Interviewer: The target is a HEPN AbiJ-N-terminal domain-containing protein from Bradyrhizobium: MASRRRNAGEWDASLRSVFEAPCARAGQVNDVYTYDEIPEGLRTQVVHIWGDTIGIPYVTSGPRGTTQKIQSTYQQIAKILRREYRVFTLTETNRDPDEDRHTFDELKLWFLTEGNTDRVLDAIELTARKIERVCSRHDYISPRRNNEELCKDAIAELNIRFKENGVGYQYSDGSIIRVDSQLIHTESVIPALTVLRDPAFERRRAVLDSAS

The starting design is a 66-residue minibinder: MGLPVSPSMSPAERERAEVAFVPRLFRIFQRYLRRRGRLPEANGPAFVEALRTDPGFLREMDRALR

Predicted starting complex, target first:
């Protein structure tokens, strides 16, 4: 019953102080985020999160079929990305994309070196969704942790790592979103409503439906 | 899709519903830009401009709200 989260007032405050202290003193720069790149250090931290949750093929031990489950998970992710980007492999080093055993190395190398920020965010989003829904790793991690707790901790860590690196994205409810403390403020809400209420807006939408 | 209106809503209820709808549309705009590799451009002014002038966004908005 008395988990660390159940004692959250003391533990969470202490944990927040430790992780936030350097960023908080640097401090008001938390409102000045980078959006155009995902730094190498953050990418490495994300791959560590993959290993802690999804697993690493042939490294993570577990019941029979564990390696196959891990490989299948990365293959599912890689297939989506390959199709979206109209490629047969994400990197030149994968000679047979239909073989699951090479897919983790393909995905990791690509993820660590990809220059297009939105493609890097695609991978983070897809893997985070997988972590939330299919975390087959509770068998490989301490028997005192359940699958739900592991996944929640991993998503919390991902979002902390975005913030620590000054990168203005967060994973929320199945999606990567842009975080801006000023996203919807008075200057934007009123003009948006003005457009939405204009009869010309509805006519424009009707034309688009018929032209499709 | 359309603004979240009902014949049974008072003017005040309609106003509150319309204001609450804007953040939802902004999330759709973020996803729209993300699919086009443009998530870093997803700010308030760009959102308002897209409502005015971007037929691709309006089609995505209609699709997402079905």
């Amino acid at each position: 019953m008395a988990s660390r989260r159940r004692n959250a007032g003391e533990w969470d405050a202490s944990l927040r102080s430790v992780f936030e202290a350097p960023c908080a003193r640097a401090g008001q720069v938390n409102d000045v985020y980078t959006y155009d790149e995902i730094p190498e250090g953050l990418r490495t931290q994300v791959v560590h999160i993959w290993g802690d949750t999804i697993g690493i093929p042939y490294v993570t031990s577990g019941p029979r079929g564990t390696t196959q489950k891990i490989q299948s998970t990365y293959q599912q992710i890689a297939k989506i990305l390959r199709r979206e980007y109209r490629v047969f492999t994400l990197t030149e080093t994968n000679r047979d994309p239909d073989e699951d055993r090479h897919t983790f190395d393909e995905l990791k190398l690509w993820f660590l070196t990809e220059g297009n920020t939105d493609r890097v965010l695609d991978a983070i989003e897809l893997t985070a969704r997988k972590i939330e829904r299919v975390c087959s790793r509770h068998d490989y991690i301490s028997p005192r942790r359940n699958n739900e707790e592991l996944c929640k901790d991993a998503i919390a860590e991902l979002n902390i790592r975005f913030k620590e690196n000054g990168v203005g994205y967060q994973y929320s409810d199945g999606s990567i979103i842009r975080v801006d403390s000023q996203l919807i403020h008075t200057e934007s809400v009123i003009p948006a409503l003005t457009v939405l209420r204009d009869p010309a807006f509805e006519r424009r939408r009707a034309v688009l439906d018929s032209a499709s | 899709m359309g603004l979240p209106v009902s014949p049974s809503m008072s003017p005040a209820e309609r106003e509150r519903a319309e204001v609450a709808f804007v953040p939802r549309l902004f999330r759709i705009f973020q996803r729209y830009l993300r699919r086009r590799g443009r998530l870093p451009e997803a700010n308030g002014p760009a959102f308002v401009e897209a409502l005015r002038t971007d037929p691709g966004f309006l089609r995505e908005m209609d699709r997402a709200l079905r």

Where does it sit?

Designer: Mostly against helices, where target residues A192, L193, V195, L196 and F201 offer a nonpolar surface bordered by R197, R204 and R205. It also reaches the target's strand residues Y169 and R178, and the acidic D122 and E125. Every structure and outcome here is computed; none is measured.

Interviewer: Take L51->V. In binder helix 2, L51 packs against the target's A192, V195, L196 and F201, and hydrogen-bonds through backbone to R204. Is affinity likely to rise or fall?

Designer: Likely to fall, and no reliable pose emerges. Valine is shorter and less comfortable in a helix, so it may fill this patch poorly.

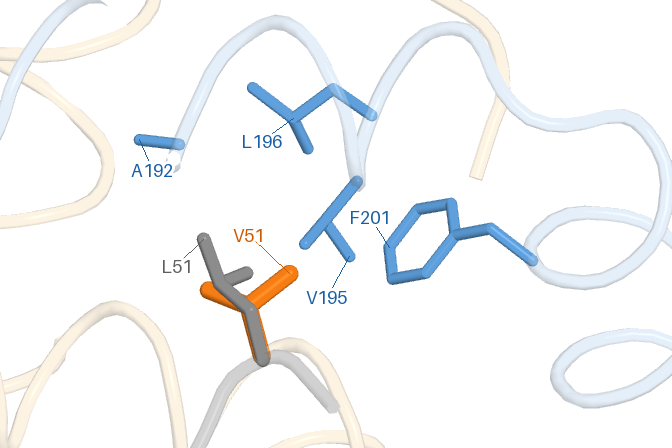
L51->V beside target A192, V195, L196 and F201, with the old side chain gray, the new orange and target residues blue. The close-ups each come from a single predicted structure, whose polar contacts are dashed; the discussion ignores those that don't recur across predictions.

Interviewer: In M1->L + V22->I + M61->F, the old residues meet target R205 through backbone, L193 and F201, respectively. Will the binder engage more strongly?

Designer: No, about as strongly, by prediction. L1 keeps its bond, I22 adds target V189, and F61 adds L196 and R205. More contact brings no clear benefit.

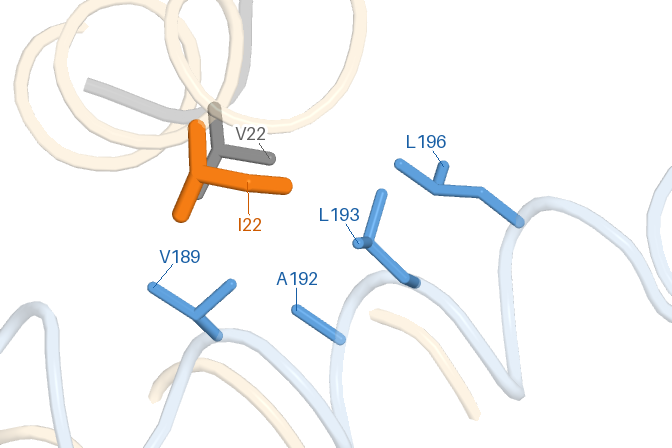
V22->I near target V189, A192, L193 and L196.

Interviewer: L58, in helix 3, rests on target F201 and L208. Does L58->M favour binding or disfavour it?

Designer: Neither, the prediction suggests. Methionine keeps both partners and reaches R204, so another flexible, nonpolar chain seems to serve.

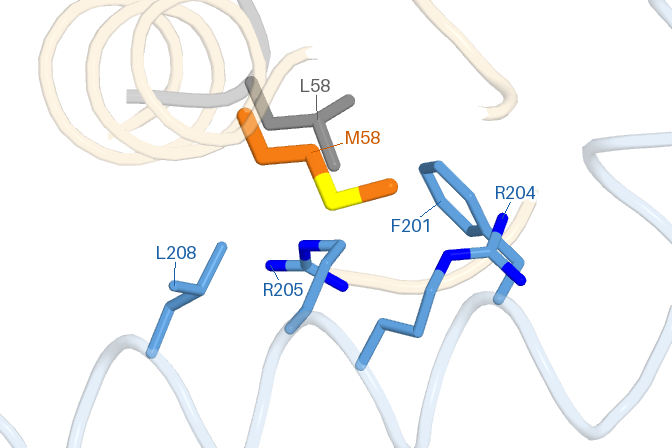
L58->M among target F201, R204, R205 and L208.

Interviewer: E15, in helix 1, forms a salt bridge with target R197. Assess E15->R.

Designer: Predicted affinity holds. The arginine finds no lasting partner, but binder E18 also pairs with R197, which may make this bridge dispensable.

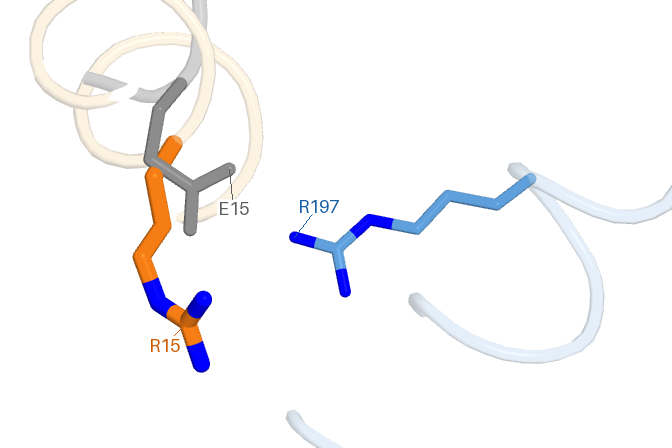
E15->R beside target R197.

Interviewer: Consider F26->L + A50->D + L51->W. F26 touches target L183 and I184, A50 has no regular partner, and L51 covers the nonpolar patch. Will binding strengthen?

Designer: No, it is expected to weaken, with the pose uncertain. Tryptophan could crowd the patch, but the three effects cannot be separated.

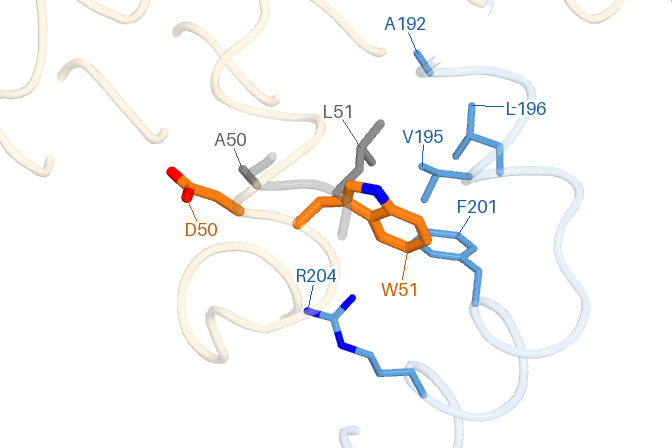
L51->W + A50->D near target A192, V195, L196, F201 and R204.

Interviewer: Loop residue R38 only grazes target D118. Does R38->K help or hinder?

Designer: Neither, as modelled. Lysine keeps the positive charge and the same glancing contact, so little changes.

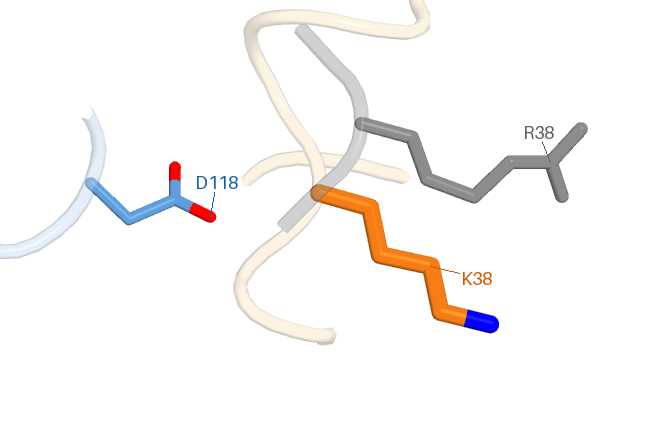
R38->K beside target D118.

Interviewer: Assess M1->W + S6->D + P40->A, all in loops. M1 and P40 make backbone hydrogen bonds with target R205 and R178, respectively; S6 has no steady contact.

Designer: Likely to gain affinity, and this becomes the best design so far. Both bonds survive. W1 packs against target F201 and R205, A40 touches Y35, and D6 stays unengaged. Helix 1 picks up contacts too, though binder F26 loses its packing. No single edit can yet take the credit.

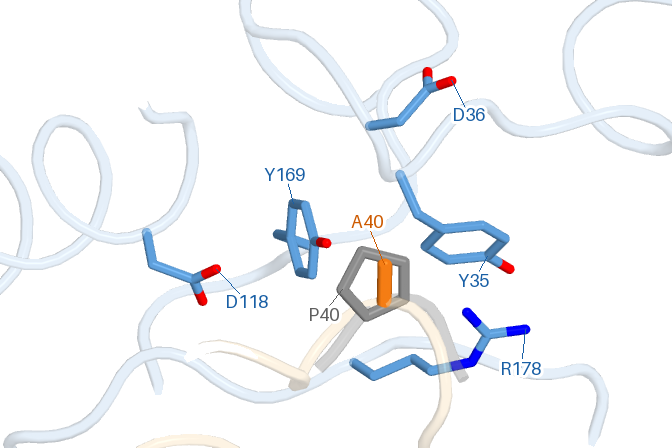
P40->A near target Y35, D36, D118, Y169 and R178.

Interviewer: On that design, try W1->F + A40->L + G44->A. W1 and A40 have those contacts, while G44, in helix 2, skims target I184 and S188. Is engagement stronger?

Designer: No, predicted to be weaker, without a dependable pose. Larger side chains at 40 or 44 may lack room, though the smaller ring at 1 could also matter.

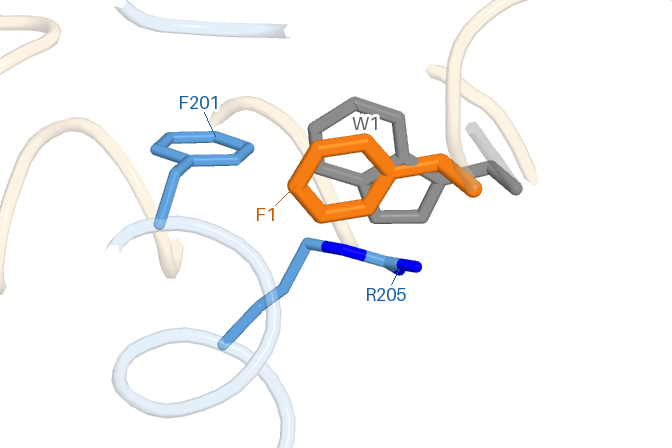
W1->F beside target F201 and R205.

Interviewer: Q30, in helix 1, hydrogen-bonds to the backbone of target R178. Does Q30->R favour binding?

Designer: The prediction disfavours it. R30 lies against target Q182 instead, the binder shifts, and its R34 loses contact with L121. The long, charged side chain apparently cannot sit where glutamine does.

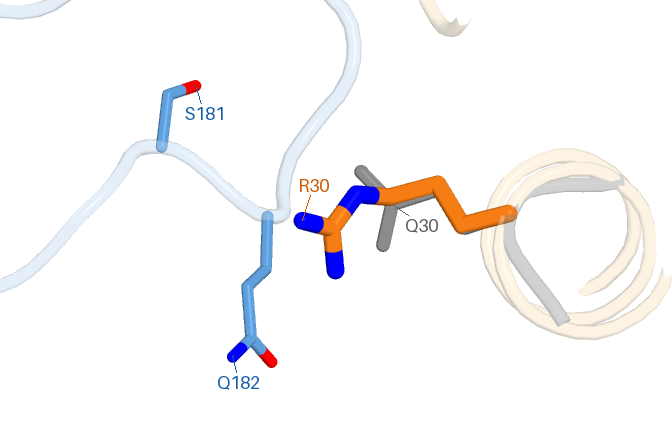
Q30->R near target S181 and Q182.

Interviewer: Assess R34->K + V48->W + L58->Q. R34 forms salt bridges with target D122 and E125 and hydrogen-bonds to L121's backbone. V48 touches P191 and A192; L58 touches F201, R204 and L208.

Designer: Likely to lose a great deal of affinity, and the placement is unreliable. Lysine offers fewer hydrogen bonds, tryptophan adds bulk, and glutamine puts a polar group on a nonpolar surface. Any could contribute.

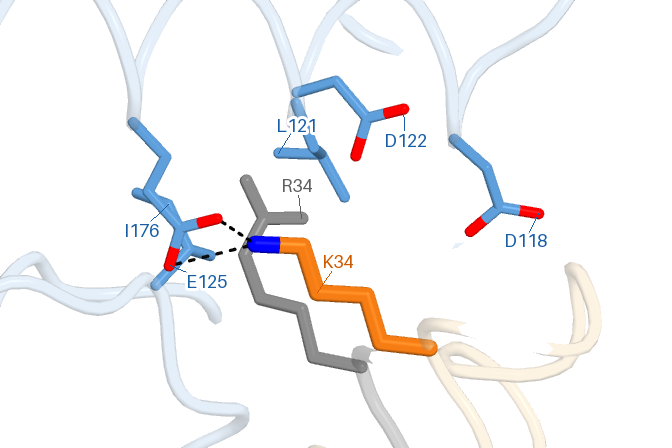
R34->K near target D118, L121, D122, E125 and I176.

Interviewer: Loop residue L3 leans on target L196. Will L3->Y tighten binding?

Designer: No, the prediction is about level. Tyrosine only brushes L196 and R197, while binder D62 gains a salt bridge with R205. Close packing at position 3 seems optional.

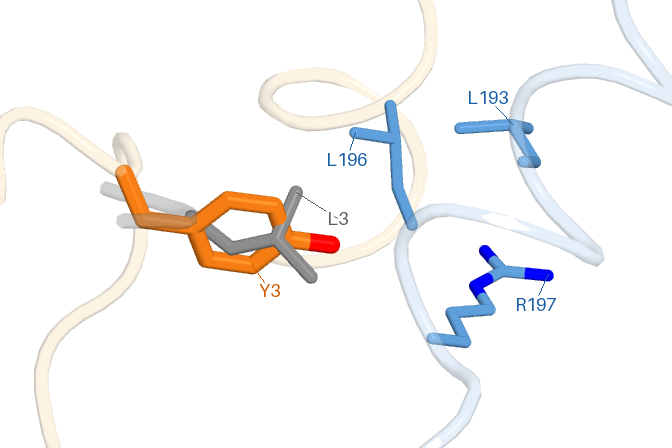
L3->Y beside target L193, L196 and R197.

Interviewer: R52, in helix 2, touches target V195 and makes a backbone hydrogen bond with R204. Is R52->H favourable?

Designer: It looks neutral in the prediction. Histidine preserves both interactions, which suggests neither needs arginine's charge.

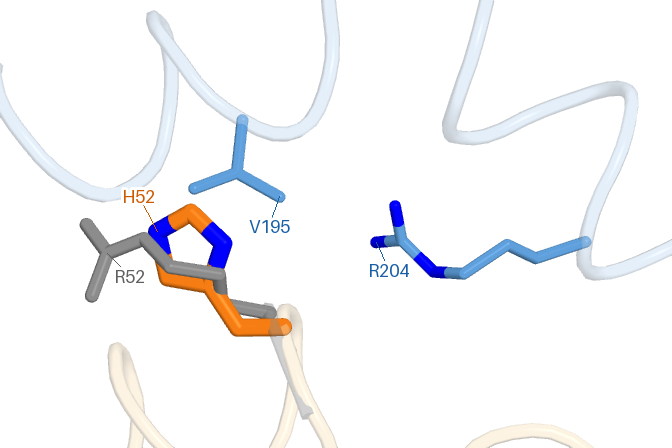
R52->H beside target V195 and R204.

Interviewer: Assess the reversion W1->M, which removes the ring lying on target F201 and R205.

Designer: Affinity is expected to hold. Methionine keeps the backbone bond and packing with R205, but loses F201. The earlier gain therefore probably owes more to P40->A or S6->D, and only position 40 touches the target. W1 stays in the best design so far.

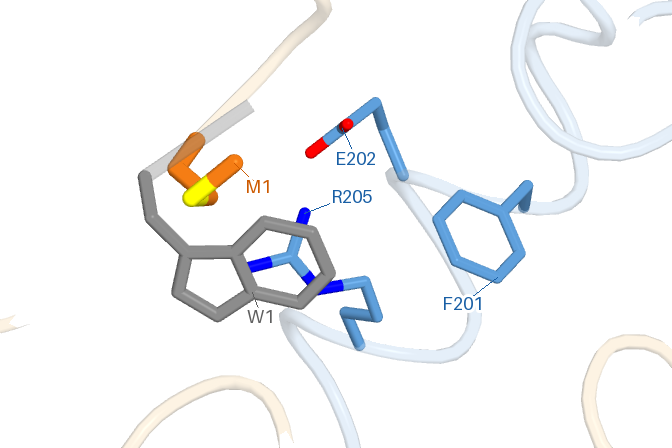
W1->M near target F201, E202 and R205.

Interviewer: In L3->M + L25->W + G44->T, both leucines contact target L196, and G44 sits near I184 and S188. Will the binder hold more strongly?

Designer: No, far less strongly by prediction, with no trustworthy pose. Extra bulk at 25 or 44 might push the helices off the target, though neither edit is isolated.

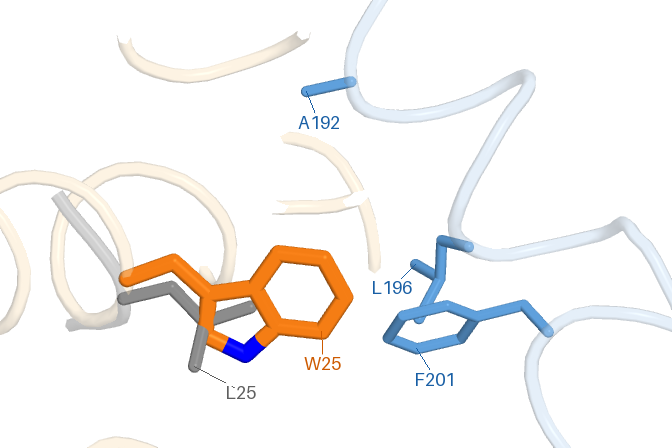
L25->W near target A192, L196 and F201.

Interviewer: R66, at the binder's C-terminus, has no lasting target contact. Does R66->N help or hurt?

Designer: Neither, as computed. Asparagine finds no steady partner either, as fits a position outside the interface.

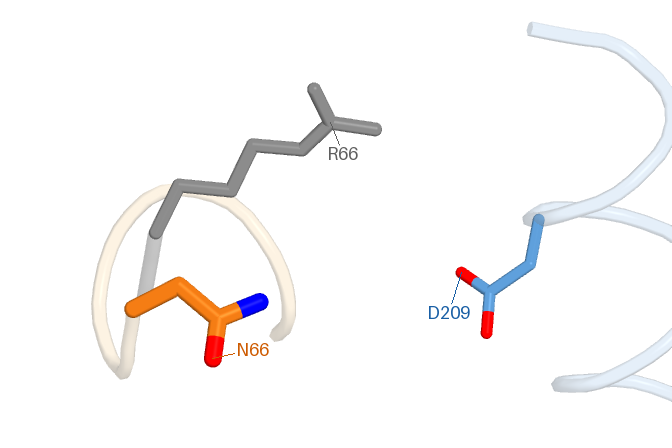
R66->N with target D209.

Interviewer: Assess L3->Y + L25->M + L51->S. L3 and L25 touch target L196; L51 now covers A192 and V195, with its backbone bond to R204.

Designer: A large loss of affinity is likely, and the pose is unresolved. L3->Y is tolerated alone, which points to the other two. Small, polar serine is the likelier cause, given that valine also fares poorly at 51, but M25 may contribute.

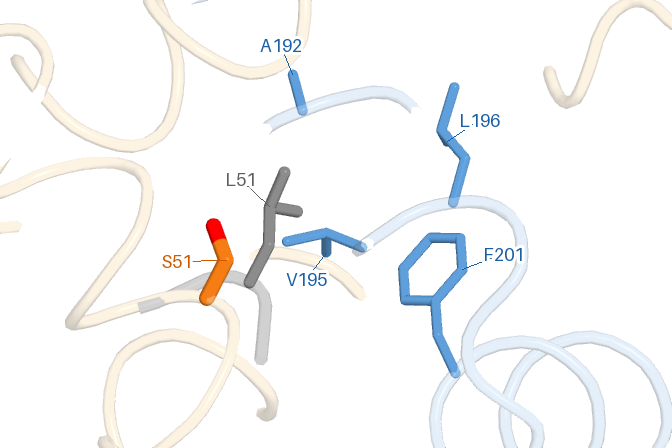
L51->S near target A192, V195, L196 and F201.

Interviewer: In the best design so far, F26 of helix 1 makes only faint contact with target D180 and H185. Will F26->L strengthen engagement?

Designer: Yes, it is predicted to, and the edit is kept. Leucine packs against target I184 and H185, apparently fitting where the rigid ring does not. Binder L39 and D54 gain backbone bonds to R178 and R204, while Q30 loses its bond to R178. This also hints that F26->L is not what hurts the candidate carrying D50 and W51, although the background differs.

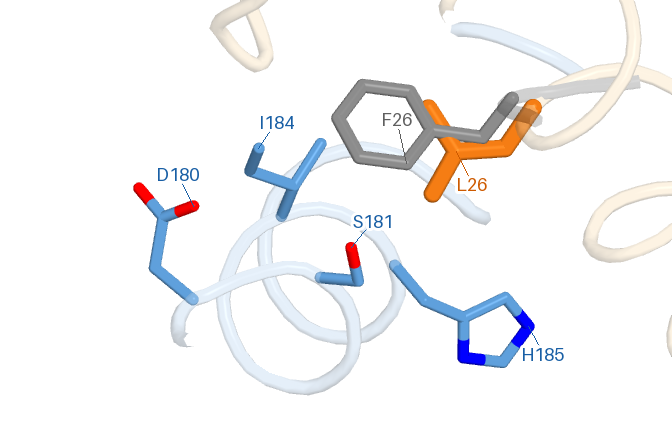
F26->L beside target D180, S181, I184 and H185.

Interviewer: Loop residue L39 packs against target Y169 and R178, with that backbone bond to R178. Does L39->F favour binding or disfavour it?

Designer: The prediction favours it, and the edit is carried forward. Phenylalanine keeps those contacts and adds a backbone hydrogen bond with target D118. A flat ring plausibly suits the neighbouring tyrosine and arginine, and may settle the loop against them.

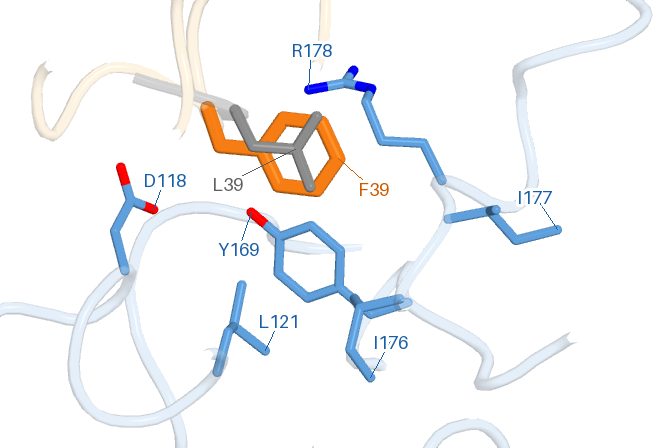
L39->F among target D118, L121, Y169, I176, I177 and R178.

Interviewer: Which design comes out best overall?

Designer: The one carrying M1->W + S6->D + F26->L + L39->F + P40->A. Its interface is confidently modelled, and its predicted binding is far better than the starting design's.

Its sequence is: WGLPVDPSMSPAERERAEVAFVPRLLRIFQRYLRRRGRFAEANGPAFVEALRTDPGFLREMDRALR

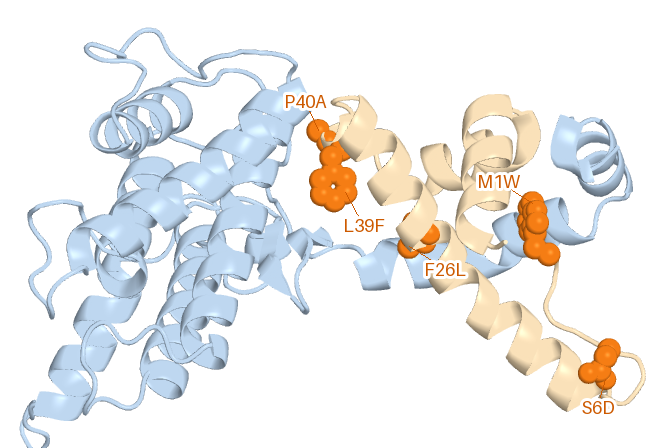
The final complex, with the target pale blue, the binder pale orange and the side chains that differ from the start as orange spheres.

Interviewer: What does this target want from a binder?

Designer: The predictions favour medium-sized nonpolar side chains along the target's helices: leucine at binder position 51 against A192 and V195, leucine at 26 against I184 and H185, and leucine or methionine at 58 against F201 and L208. They also favour an aromatic ring at 39, beside target Y169 and R178, in a loop held by backbone hydrogen bonds. Alanine at 40, leucine at 25, glycine at 44 and arginine at 34, paired with target D122 and E125, belong to the best design, though the evidence for each comes from combined edits.

Binder positions 1, 3, 15, 38, 52 and 66 tolerate the single substitutions tried. The predictions argue against valine at 51 and arginine at 30. Less certainly, they warn against serine or tryptophan at 51, a polar residue at 58, and added bulk at 25, 40, 44 or 48.